Antibody variants against an archaeal peptidyl-prolyl cis-trans isomerase C

The target is archaeal peptidyl-prolyl cis-trans isomerase C, or possibly one domain of it: MVKSVNAAHILVNKEDDAKKIMDRLEKGEDFEALAKRFSKCPSGKKGGNLGWFGKGDMVREFDEACFNGKKGDVIGPVKTEFGYHVILIKDQK

The starting binder is an antibody Fv with a heavy and a light chain: VH: QITLKESGPTLVKPTQTLTLTCTFSGFSLTSARIEISWIRQPPGKALEWLASIDGEDIKENNPSLKSRLTVTKDTSKNQVVLTMTNMDPVDTATYYCARTVERGVQQLASDIWGQGTLVTVSS VL: DIQMTQSPSSLSTSVGDRVTITCRASQDISLWLAWYQQKPGKAPKLLIYAAYKLQSGVASRFSGSGSGTDFTFTISSLQPEDVATYFCQQMLSTSRTFGQGTKLEIK

Predicted structure:
Amino acid sequence: MVKSVNAAHILVNKEDDAKKIMDRLEKGEDFEALAKRFSKCPSGKKGGNLGWFGKGDMVREFDEACFNGKKGDVIGPVKTEFGYHVILIKDQK
Amino acid sequence: QITLKESGPTLVKPTQTLTLTCTFSGFSLTSARIEISWIRQPPGKALEWLASIDGEDIKENNPSLKSRLTVTKDTSKNQVVLTMTNMDPVDTATYYCARTVERGVQQLASDIWGQGTLVTVSS
Amino acid sequence: DIQMTQSPSSLSTSVGDRVTITCRASQDISLWLAWYQQKPGKAPKLLIYAAYKLQSGVASRFSGSGSGTDFTFTISSLQPEDVATYFCQQMLSTSRTFGQGTKLEIK
């Protein structure tokens, strides 16, 4: 059972922009570079890194996506009240 | 209970370096989602954000103060230290440290503040 | 650098009145804005984060709205204990700029 997740994310306003970011990641572009360039979240300047968090620490939709994912997954678009997220699961324990 | 307290000199001469320590308790500074920020307020004036350091040692300084600011932490002592060089009378202000947290995704705010310490810069 | 323009600079009104304070950002900051209350001689207190979310323990008469560049802070019914200076702060860029403040007084 996963108790903690280490993740990064990119937040954008439009679903299509999140999908484009997912396509660029699939083609091998660097997640942290894309986060620094495009993310609307303050964590973007840290490469989108959120560090370790436990279940329930994030907004519901984001939390559920992370805890149902596996290390190495790129998950998205995930819609929250803040927009659309592209999530990288960096580690879990 | 979460607390933060600023300590250091209350009187500094022009050109001297100010060193302030924020001692905190009730939380650990070990996560990228938690920062200690330094903010100052000259008497009767607006708040000015100075610098921050997070639990993963990522530092940010207010660009308007150039490289006058250094922020470091000692996690074993629950302390964050602000150093500000070449003090001038215009730097007279109350200096605060505050916990800045990211709640959920995107919910960054300074939720717990120290009482502040007045630093006067004069001959 | 992101400038925050807060208005009005001061406001005097009566207990029970609706109070509205605005902040305008010089560029799009999405929802990355906080509102603080500061009473004389005290540290600021967080009231609103993420533009509209109420901090735990803060009275429900306080609210925030807006996104992008235009933000509004509202006290639905002014109480005597609300006499304070109110500040907005953008949390997006590295300057994390505060507004100049709005001093709120009771007539």
């Amino acid at each position: 059972m996963v108790k903690s997740v280490n993740a990064a994310h990119i937040l954008v306003n439009k679903e299509d922009d999140a999908k484009k970011i997912m396509d660029r990641l699939e083609k091998g572009e660097d997640f942290e570079a894309l986060a620094k360039r495009f993310s609307k979240c303050p964590s973007g300047k840290k490469g989108g890194n959120l560090g370790w968090f436990g279940k329930g620490d994030m907004v519901r939709e984001f939390d559920e996506a992370c805890f149902n994912g596996k290390k190495g997954d790129v998950i998205g678009p995930v819609k929250t009240e803040f927009g659309y997220h592209v999530i990288l699961i960096k580690d879990q324990k | 209970q979460i607390t933060l307290k600023e300590s250091g000199p209350t009187l500094v001469k022009p050109t001297q370096t100010l060193t302030l320590t924020c001692t905190f308790s009730g939380f650990s500074l070990t996560s990228a989602r938690i920062e200690i920020s330094w903010i100052r307020q000259p008497p009767g004036k607006a708040l000015e954000w100075l610098a921050s350091i997070d639990g993963e040692d990522i530092k940010e300084n207010n660009p308007s103060l150039k490289s006058r600011l250094t922020v470091t932490k000692d996690t074993s002592k629950n302390q964050v230290v602000l150093t500000m060089t070449n003090m001038d009378p215009v730097d007279t202000a109350t200096y605060y440290c505050a916990r800045t947290v990211e709640r959920g995704v995107q919910q960054l705010a300074s939720d717990i503040w120290g009482q502040g310490t007045l630093v006067t810069v004069s001959s | 650098d992101i400038q925050m323009t807060q208005s009005p600079s001061s406001l005097s009104t009566s207990v029970g009145d609706r109070v509205t304070i605005t902040c305008r950002a010089s560029q799009d900051i999405s929802l990355w804005l906080a509102w603080y209350q500061q009473k004389p001689g005290k540290a600021p207190k967080l009231l609103i984060y993420a533009a509209y979310k109420l901090q735990s323990g803060v009275a429900s008469r306080f609210s925030g709205s807006g996104s992008g560049t235009d933000f509004t802070f509202t006290i639905s019914s002014l109480q005597p204990e609300d006499v304070a200076t109110y500040f907005c702060q953008q949390m997006l860029s590295t300057s994390r700029t505060f507004g100049q403040g709005t001093k709120l007084e009771i007539k």

The site on the target includes a stretch running from Lys40 through Cys41, Pro42 and Ser43 to Lys45 and Lys46. Strands contribute His9, Leu11, Leu50, Phe53 and His85, a helix supplies Phe62, and loops add Asn49, Asp57, Met58, Val59, Glu81 and Phe82.

Binder residues are marked heavy or light, and all others belong to the target. Numbering runs sequentially along each chain and follows no antibody scheme. Every structure here, and every gain, loss or unchanged result, is a computed estimate rather than a measurement. Each mutant is made from the running best, initially the starting binder, and compared with it.

1. What happens when heavy R33F and Q106Y put two aromatic rings into the interface? Heavy Arg33 lies against Leu50 and Met58, and heavy Gln106 against Leu11, Cys41 and Phe82. Predicted affinity falls sharply, and the starting binder stays. The mutant cannot be placed reliably on the target, so there are no contacts to explain the loss or to single out either mutation.

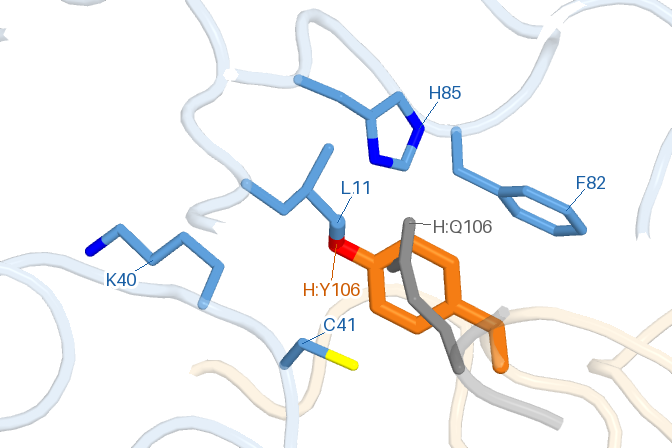
Heavy Q106Y is shown with the old side chain in gray, the new one in orange, and target Leu11, Lys40, Cys41, Phe82 and His85 in blue. Here and below, any dashes link polar atoms that lie close in one sampled model; only those that persist from model to model count as bonds in the text.

2. Heavy Ala32 hydrogen-bonds to Lys46 through its backbone, so what does the larger side chain of A32V do? Computed binding goes up, and this mutant becomes the running best. The valine keeps the hydrogen bond and also rests against Lys46 and Leu50. Its extra methyl groups probably cover nonpolar surface that alanine cannot reach.

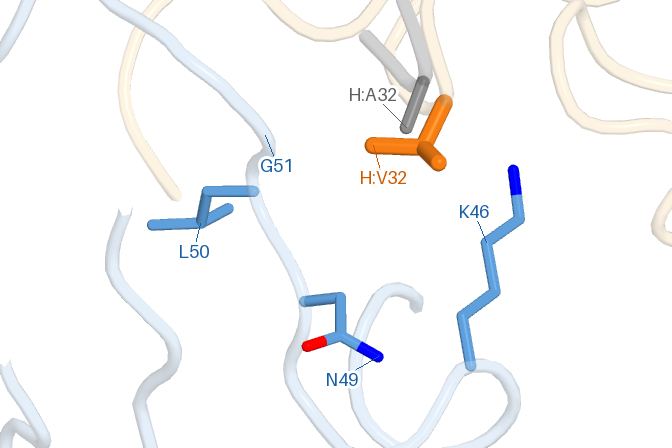
Heavy A32V is shown with target Lys46, Asn49, Leu50 and Gly51.

3. How does the third heavy loop respond to G104V together with Q106D? Heavy Gly104 only grazes Asp57 and Met58, while heavy Gln106 now touches Leu11 and Phe82. Predicted affinity rises, and both mutations are carried forward. The valine meets Val59 and Phe82 and forms a backbone-to-backbone hydrogen bond with Val59. The aspartate sits against Cys41, Pro42, Ser43 and Leu50, hydrogen-bonding to His9 and to both the side chain and backbone of Ser43. Elsewhere, heavy Arg33 gains a salt bridge to Asp57, while light-chain hydrogen bonds to Lys40 and Lys45 disappear. A short carboxylate plausibly suits the cluster of hydrogen-bond donors, but this pair alone cannot divide the credit.

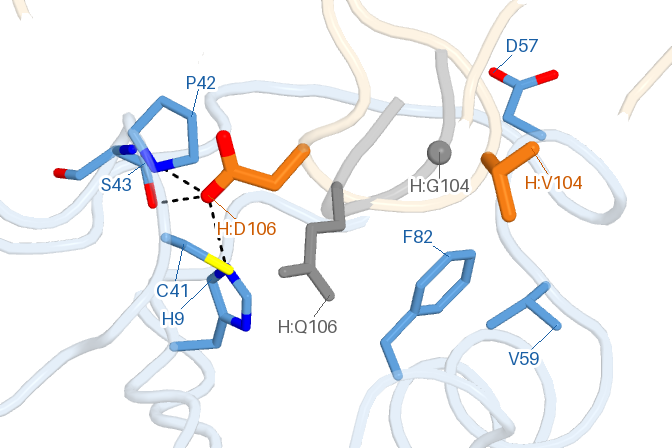
Heavy Q106D and G104V appear with target His9, Cys41, Pro42, Ser43, Asp57, Val59 and Phe82.

4. Heavy Ile58 leans on Lys46; what follows when I58F exchanges its branched side chain for a ring? Computed binding goes up by a large margin, giving a new running best. The phenylalanine reaches both Lys45 and Lys46. Nearby, Asn49 gains a contact with heavy Val32 and a hydrogen bond with heavy Glu56, though some packing elsewhere is lost. Lysine has a long hydrocarbon stem beneath its charge, and a broad ring probably covers the neighbouring stems better than isoleucine does.

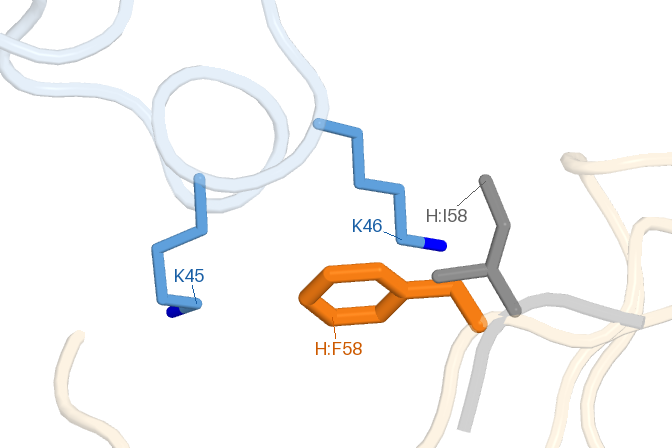
Heavy I58F is drawn beside target Lys45 and Lys46.

5. What if heavy F58I is paired with light M91T? Heavy Phe58 spans Lys45 and Lys46, whereas light Met91 just brushes Pro42. Predicted affinity falls, so neither mutation is kept. The isoleucine touches only Lys46, the contacts with Asn49 and the bridge to Asp57 vanish, and the threonine remains at the fringe of Pro42. Given the previous mutant, losing the ring is the likelier cause.

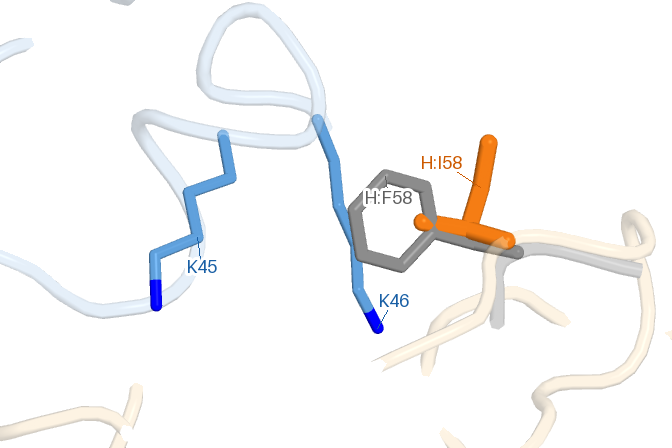
Heavy F58I is drawn beside target Lys45 and Lys46.

6. What does added bulk do in heavy V32L and V104Y? Heavy Val32 touches Lys46, Asn49 and Leu50, and heavy Val104 lies against Val59 and Phe82. Computed binding goes down, and both valines stay. The leucine shifts its packing from Lys46 to Gly51 while bonding to Lys46 through its backbone, and the tyrosine adds a hydrogen bond to Glu81. However, heavy Arg33 loses its bridge to Asp57 and heavy Glu56 its bond to Asn49. One or both larger residues may be displacing their neighbours.

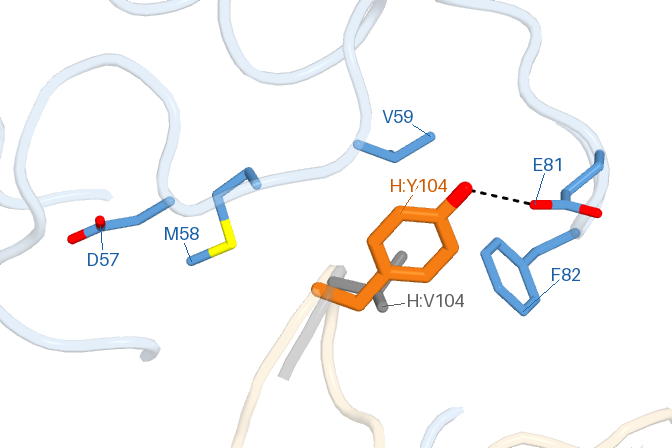
Heavy V104Y appears with target Asp57, Met58, Val59, Glu81 and Phe82.

7. Heavy Glu60 lies against Lys45 and forms a salt bridge with it, so how does E60S fare? Predicted affinity is about the same, and the glutamate is retained. The serine makes no lasting contact with the target. The bridge may be worth little overall, as often happens when pairing two charges only just repays the cost of taking water away from them.

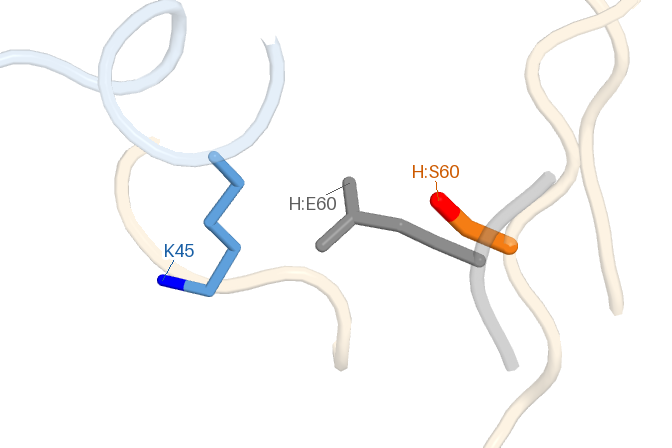
Heavy E60S is shown with target Lys45.

8. What comes of the small, polar side chain introduced by heavy V104S? Heavy Val104 contacts Val59 and Phe82, and its backbone bonds to that of Val59. Computed binding holds roughly steady, leaving the running best as it is. The serine touches Met58 and hydrogen-bonds to the Val59 backbone, while heavy Val105 trades Val59 and Phe82 for His9 and Met58. The loop seems able to settle into another arrangement of similar worth.

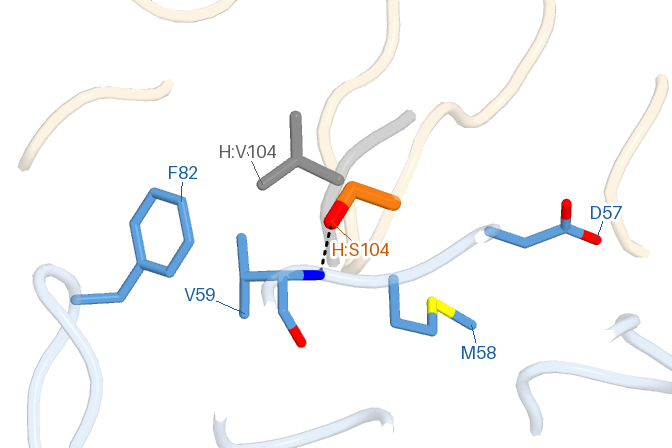
Heavy V104S appears with target Asp57, Met58, Val59 and Phe82.

9. How does the light chain take L31F and L92V together? Light Leu31 touches Glu81 and Phe82, and light Leu92 touches Pro42. Predicted affinity falls, and the pair is set aside. The phenylalanine contacts only Phe82, and the valine leaves Pro42 while its backbone bonds to Lys45. Some contacts appear elsewhere, but heavy Val104 loses its backbone bond to Val59 and heavy Val105 loses Phe82. Rearrangement around Phe82 may be the cost, although neither mutation is tested alone.

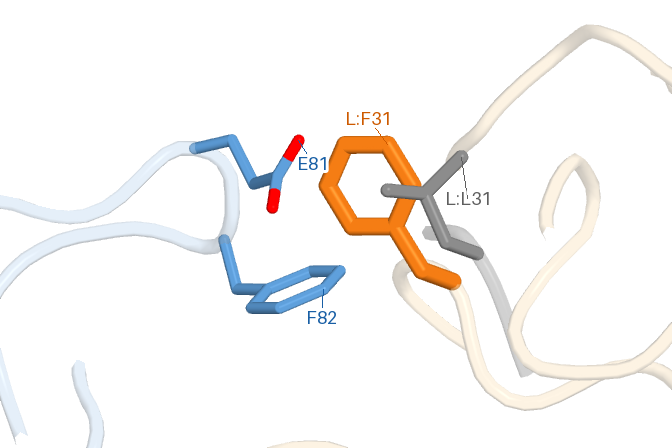
Light L31F is drawn beside target Glu81 and Phe82.

10. What about light W32F with light S95P? Light Trp32 covers Leu11, Cys41 and Pro42, while light Ser95 has no persistent target contact. Computed binding goes up, and both mutations join the running best. The smaller ring keeps Cys41 and Pro42, and the proline stays off the target. Light Leu92 moves from Pro42 to Cys41, and heavy Val105 picks up Met58. These contacts do not clearly explain the gain. The ring may fit more easily, or the proline may steady its loop.

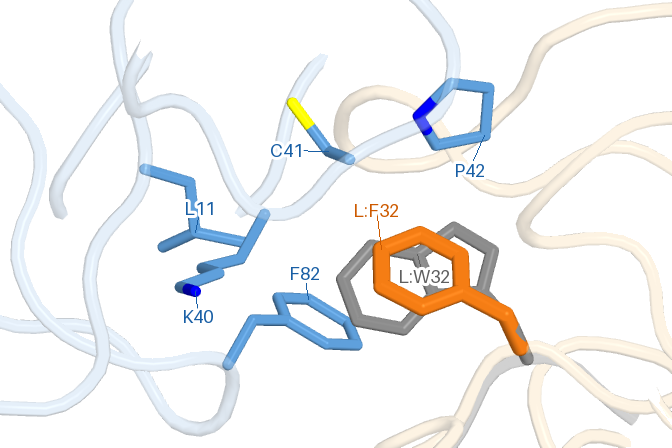
Light W32F is shown with target Leu11, Lys40, Cys41, Pro42 and Phe82.

11. With the light chain altered, what does heavy V104S do now? Heavy Val104 still touches Val59 and Phe82 and shares a backbone hydrogen bond with Val59. Predicted affinity hardly moves, and valine stays. The serine preserves the backbone bond and the Phe82 contact, which suggests that side-chain packing against Val59 adds little from this position.

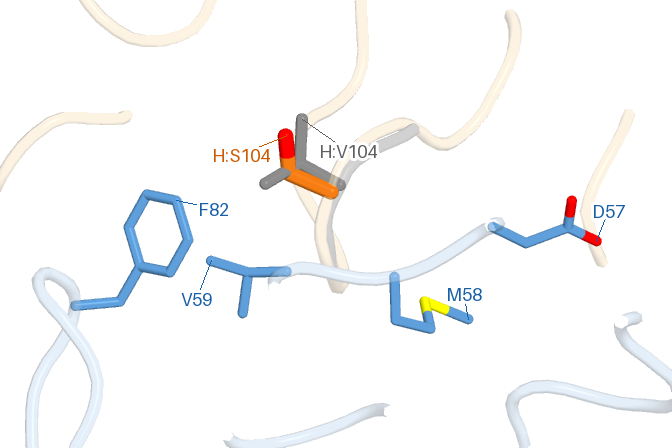
Heavy V104S is drawn among target Asp57, Met58, Val59 and Phe82.

12. Heavy Phe58 rests across Lys45 and Lys46; what is the effect of adding a hydroxyl through F58Y? Computed binding is essentially unchanged, so phenylalanine remains. The tyrosine lies against the same lysines. The ring they have in common is probably what counts, with the hydroxyl simply tolerated.

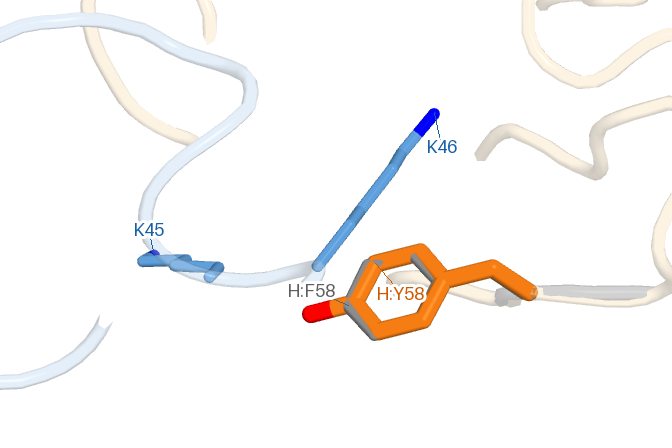
Heavy F58Y is shown with target Lys45 and Lys46.

13. What happens when heavy D106I replaces a charge with a branched hydrocarbon? Heavy Asp106 hydrogen-bonds to His9 and Ser43 and nestles against Cys41 and Pro42. Predicted affinity falls, and the aspartate is kept. The isoleucine touches Cys41 and Phe82 but makes none of those hydrogen bonds, and heavy Arg33 loses its bridge to Asp57. Nonpolar contact apparently cannot repay the loss of the polar network.

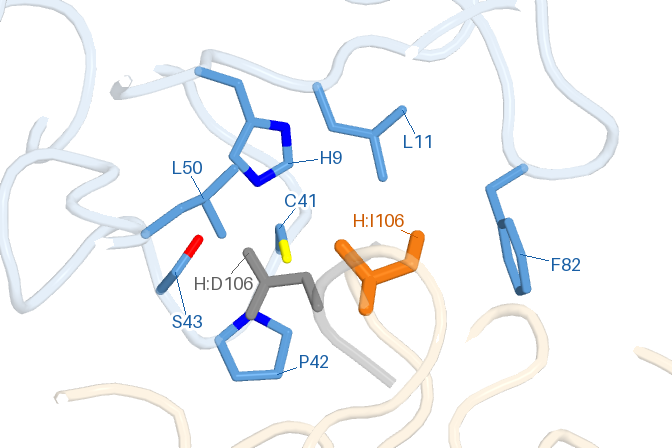
Heavy D106I appears with target His9, Leu11, Cys41, Pro42, Ser43, Leu50 and Phe82.

14. Heavy Val104 meets Val59 and Phe82, so what follows when V104G removes its side chain altogether? Computed binding stays about level, and the running best is unchanged. The glycine makes a backbone-to-backbone hydrogen bond with Asp57 in place of Val59, and light Phe32 gains contact with Phe82. Since this reverses half of mutant 3 at no clear cost, heavy Q106D probably supplies most of that earlier gain.

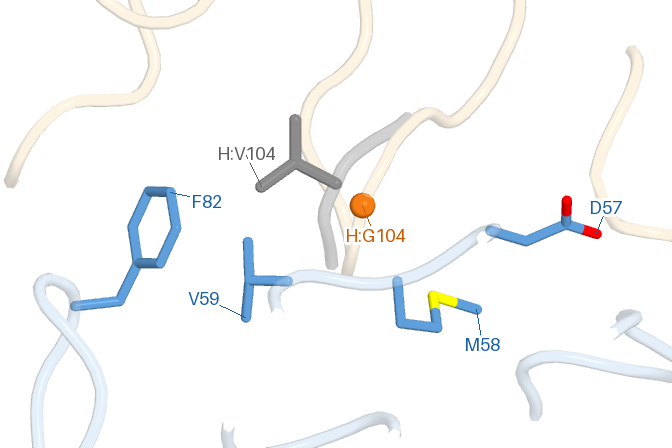
Heavy V104G is shown with target Asp57, Met58, Val59 and Phe82.

15. Light Leu31 sits against Phe82; what does a positive charge do there in L31K? Predicted affinity shows no real change, and leucine is retained. The lysine keeps the Phe82 contact and forms a salt bridge with Glu81, but light Lys53 loses its own bridge to that residue. One lysine seems merely to take over from the other.

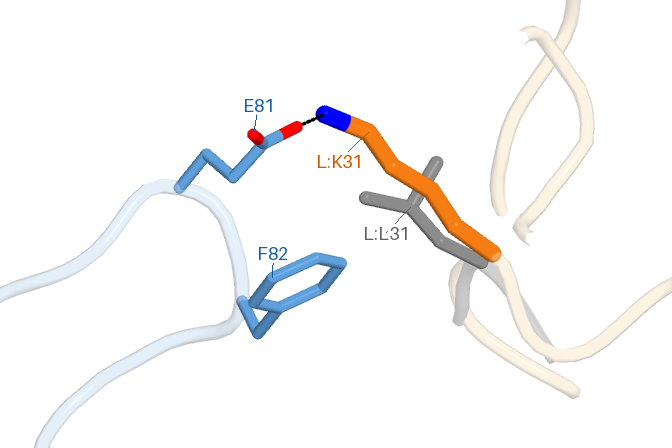
Light L31K is drawn beside target Glu81 and Phe82.

16. What if light F32D and Y52K turn two rings into charges? Light Phe32 covers Cys41 and Pro42, and light Tyr52 both touches and hydrogen-bonds to Glu81. Computed binding goes down, so both rings stay. The lysine forms a salt bridge with Glu81, but the aspartate retains only Pro42, and heavy Asp106 loses contact with that proline. A carboxylate is probably a poor cover for this nonpolar patch, though either mutation could contribute.

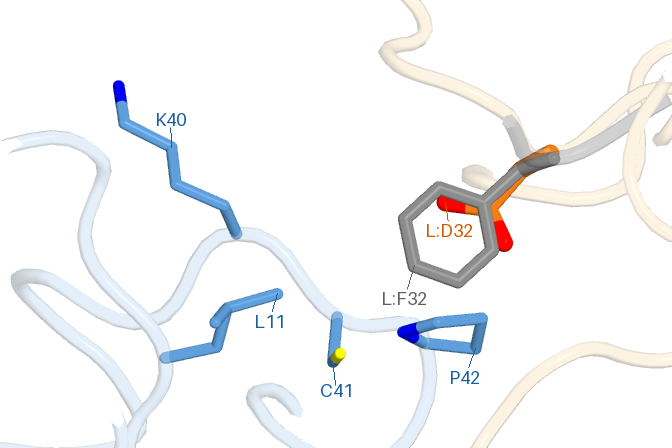
Light F32D appears with target Leu11, Lys40, Cys41 and Pro42.

17. How does a long, flexible side chain fare in heavy D106M? Heavy Asp106 lies by Cys41 and Pro42, with hydrogen bonds to His9 and Ser43. Predicted affinity falls, and aspartate again stays. The methionine reaches Leu11, Cys41 and Phe82, as the original glutamine does in the starting binder. The bonds to His9 and Ser43 disappear, along with the bridge to Asp57 and the backbone bond to Val59. As with isoleucine, the likely problem is the missing carboxylate.

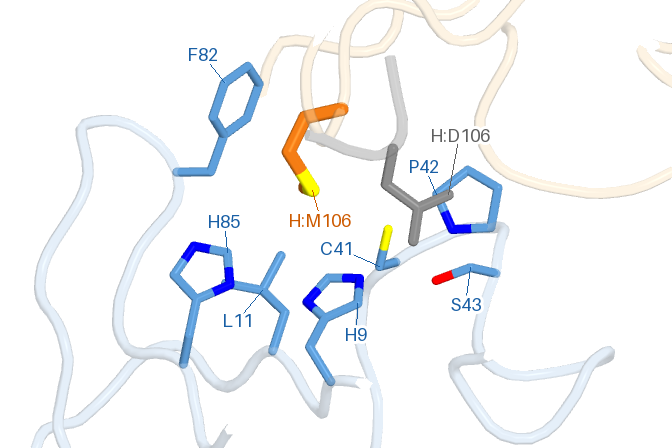
Heavy D106M is shown with target His9, Leu11, Cys41, Pro42, Ser43, Phe82 and His85.

The best design overall is mutant 10, whose predicted affinity is far above that of the starting binder. It carries heavy A32V, I58F, G104V and Q106D with light W32F and S95P.

Its sequence is: VH: QITLKESGPTLVKPTQTLTLTCTFSGFSLTSVRIEISWIRQPPGKALEWLASIDGEDFKENNPSLKSRLTVTKDTSKNQVVLTMTNMDPVDTATYYCARTVERVVDQLASDIWGQGTLVTVSS VL: DIQMTQSPSSLSTSVGDRVTITCRASQDISLFLAWYQQKPGKAPKLLIYAAYKLQSGVASRFSGSGSGTDFTFTISSLQPEDVATYFCQQMLSTPRTFGQGTKLEIK

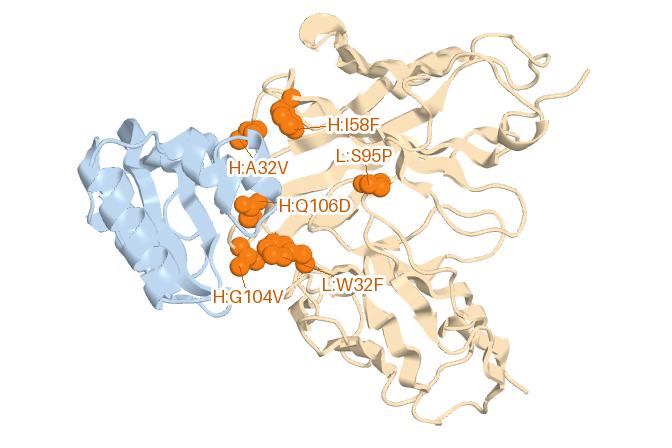
The whole final complex is shown with the target in pale blue, the binder in pale orange, and side chains that differ from the start as orange spheres.

What, then, does this target want from a binder? The predictions most clearly favor an aromatic ring at heavy 58, either phenylalanine or tyrosine, lying across Lys45 and Lys46, and an aspartate at heavy 106 to accept hydrogen bonds from His9 and Ser43. They also favor valine over alanine at heavy 32, beside Lys46 and Leu50. Light Phe32 over Cys41 and Pro42 is favored together with light Pro95, although their separate contributions are unknown.

Around these positions, the modelled interface has heavy Glu35 and heavy Asp54 pairing with Lys46, heavy Arg33 with Asp57, and light Lys53 with Glu81. Heavy Val105 sits among Met58, Val59, Phe62, Phe82 and His85. None of these binder residues is varied alone, so their importance is inferred only from the structure. There is freedom at heavy 104, where glycine, serine and valine perform alike, and serine at heavy 60 or lysine at light 31 makes little difference to computed binding.

The predictions argue against hydrophobic replacements at heavy 106 and against giving up the ring at heavy 58. They also disfavor several pairs whose members cannot be judged separately: aromatics at heavy 33 and 106, larger residues at heavy 32 and 104, light L31F with L92V, and charges at light 32 and 52. In several of these a new contact comes with the loss of others, so each mutation is best judged by what it does to the whole interface.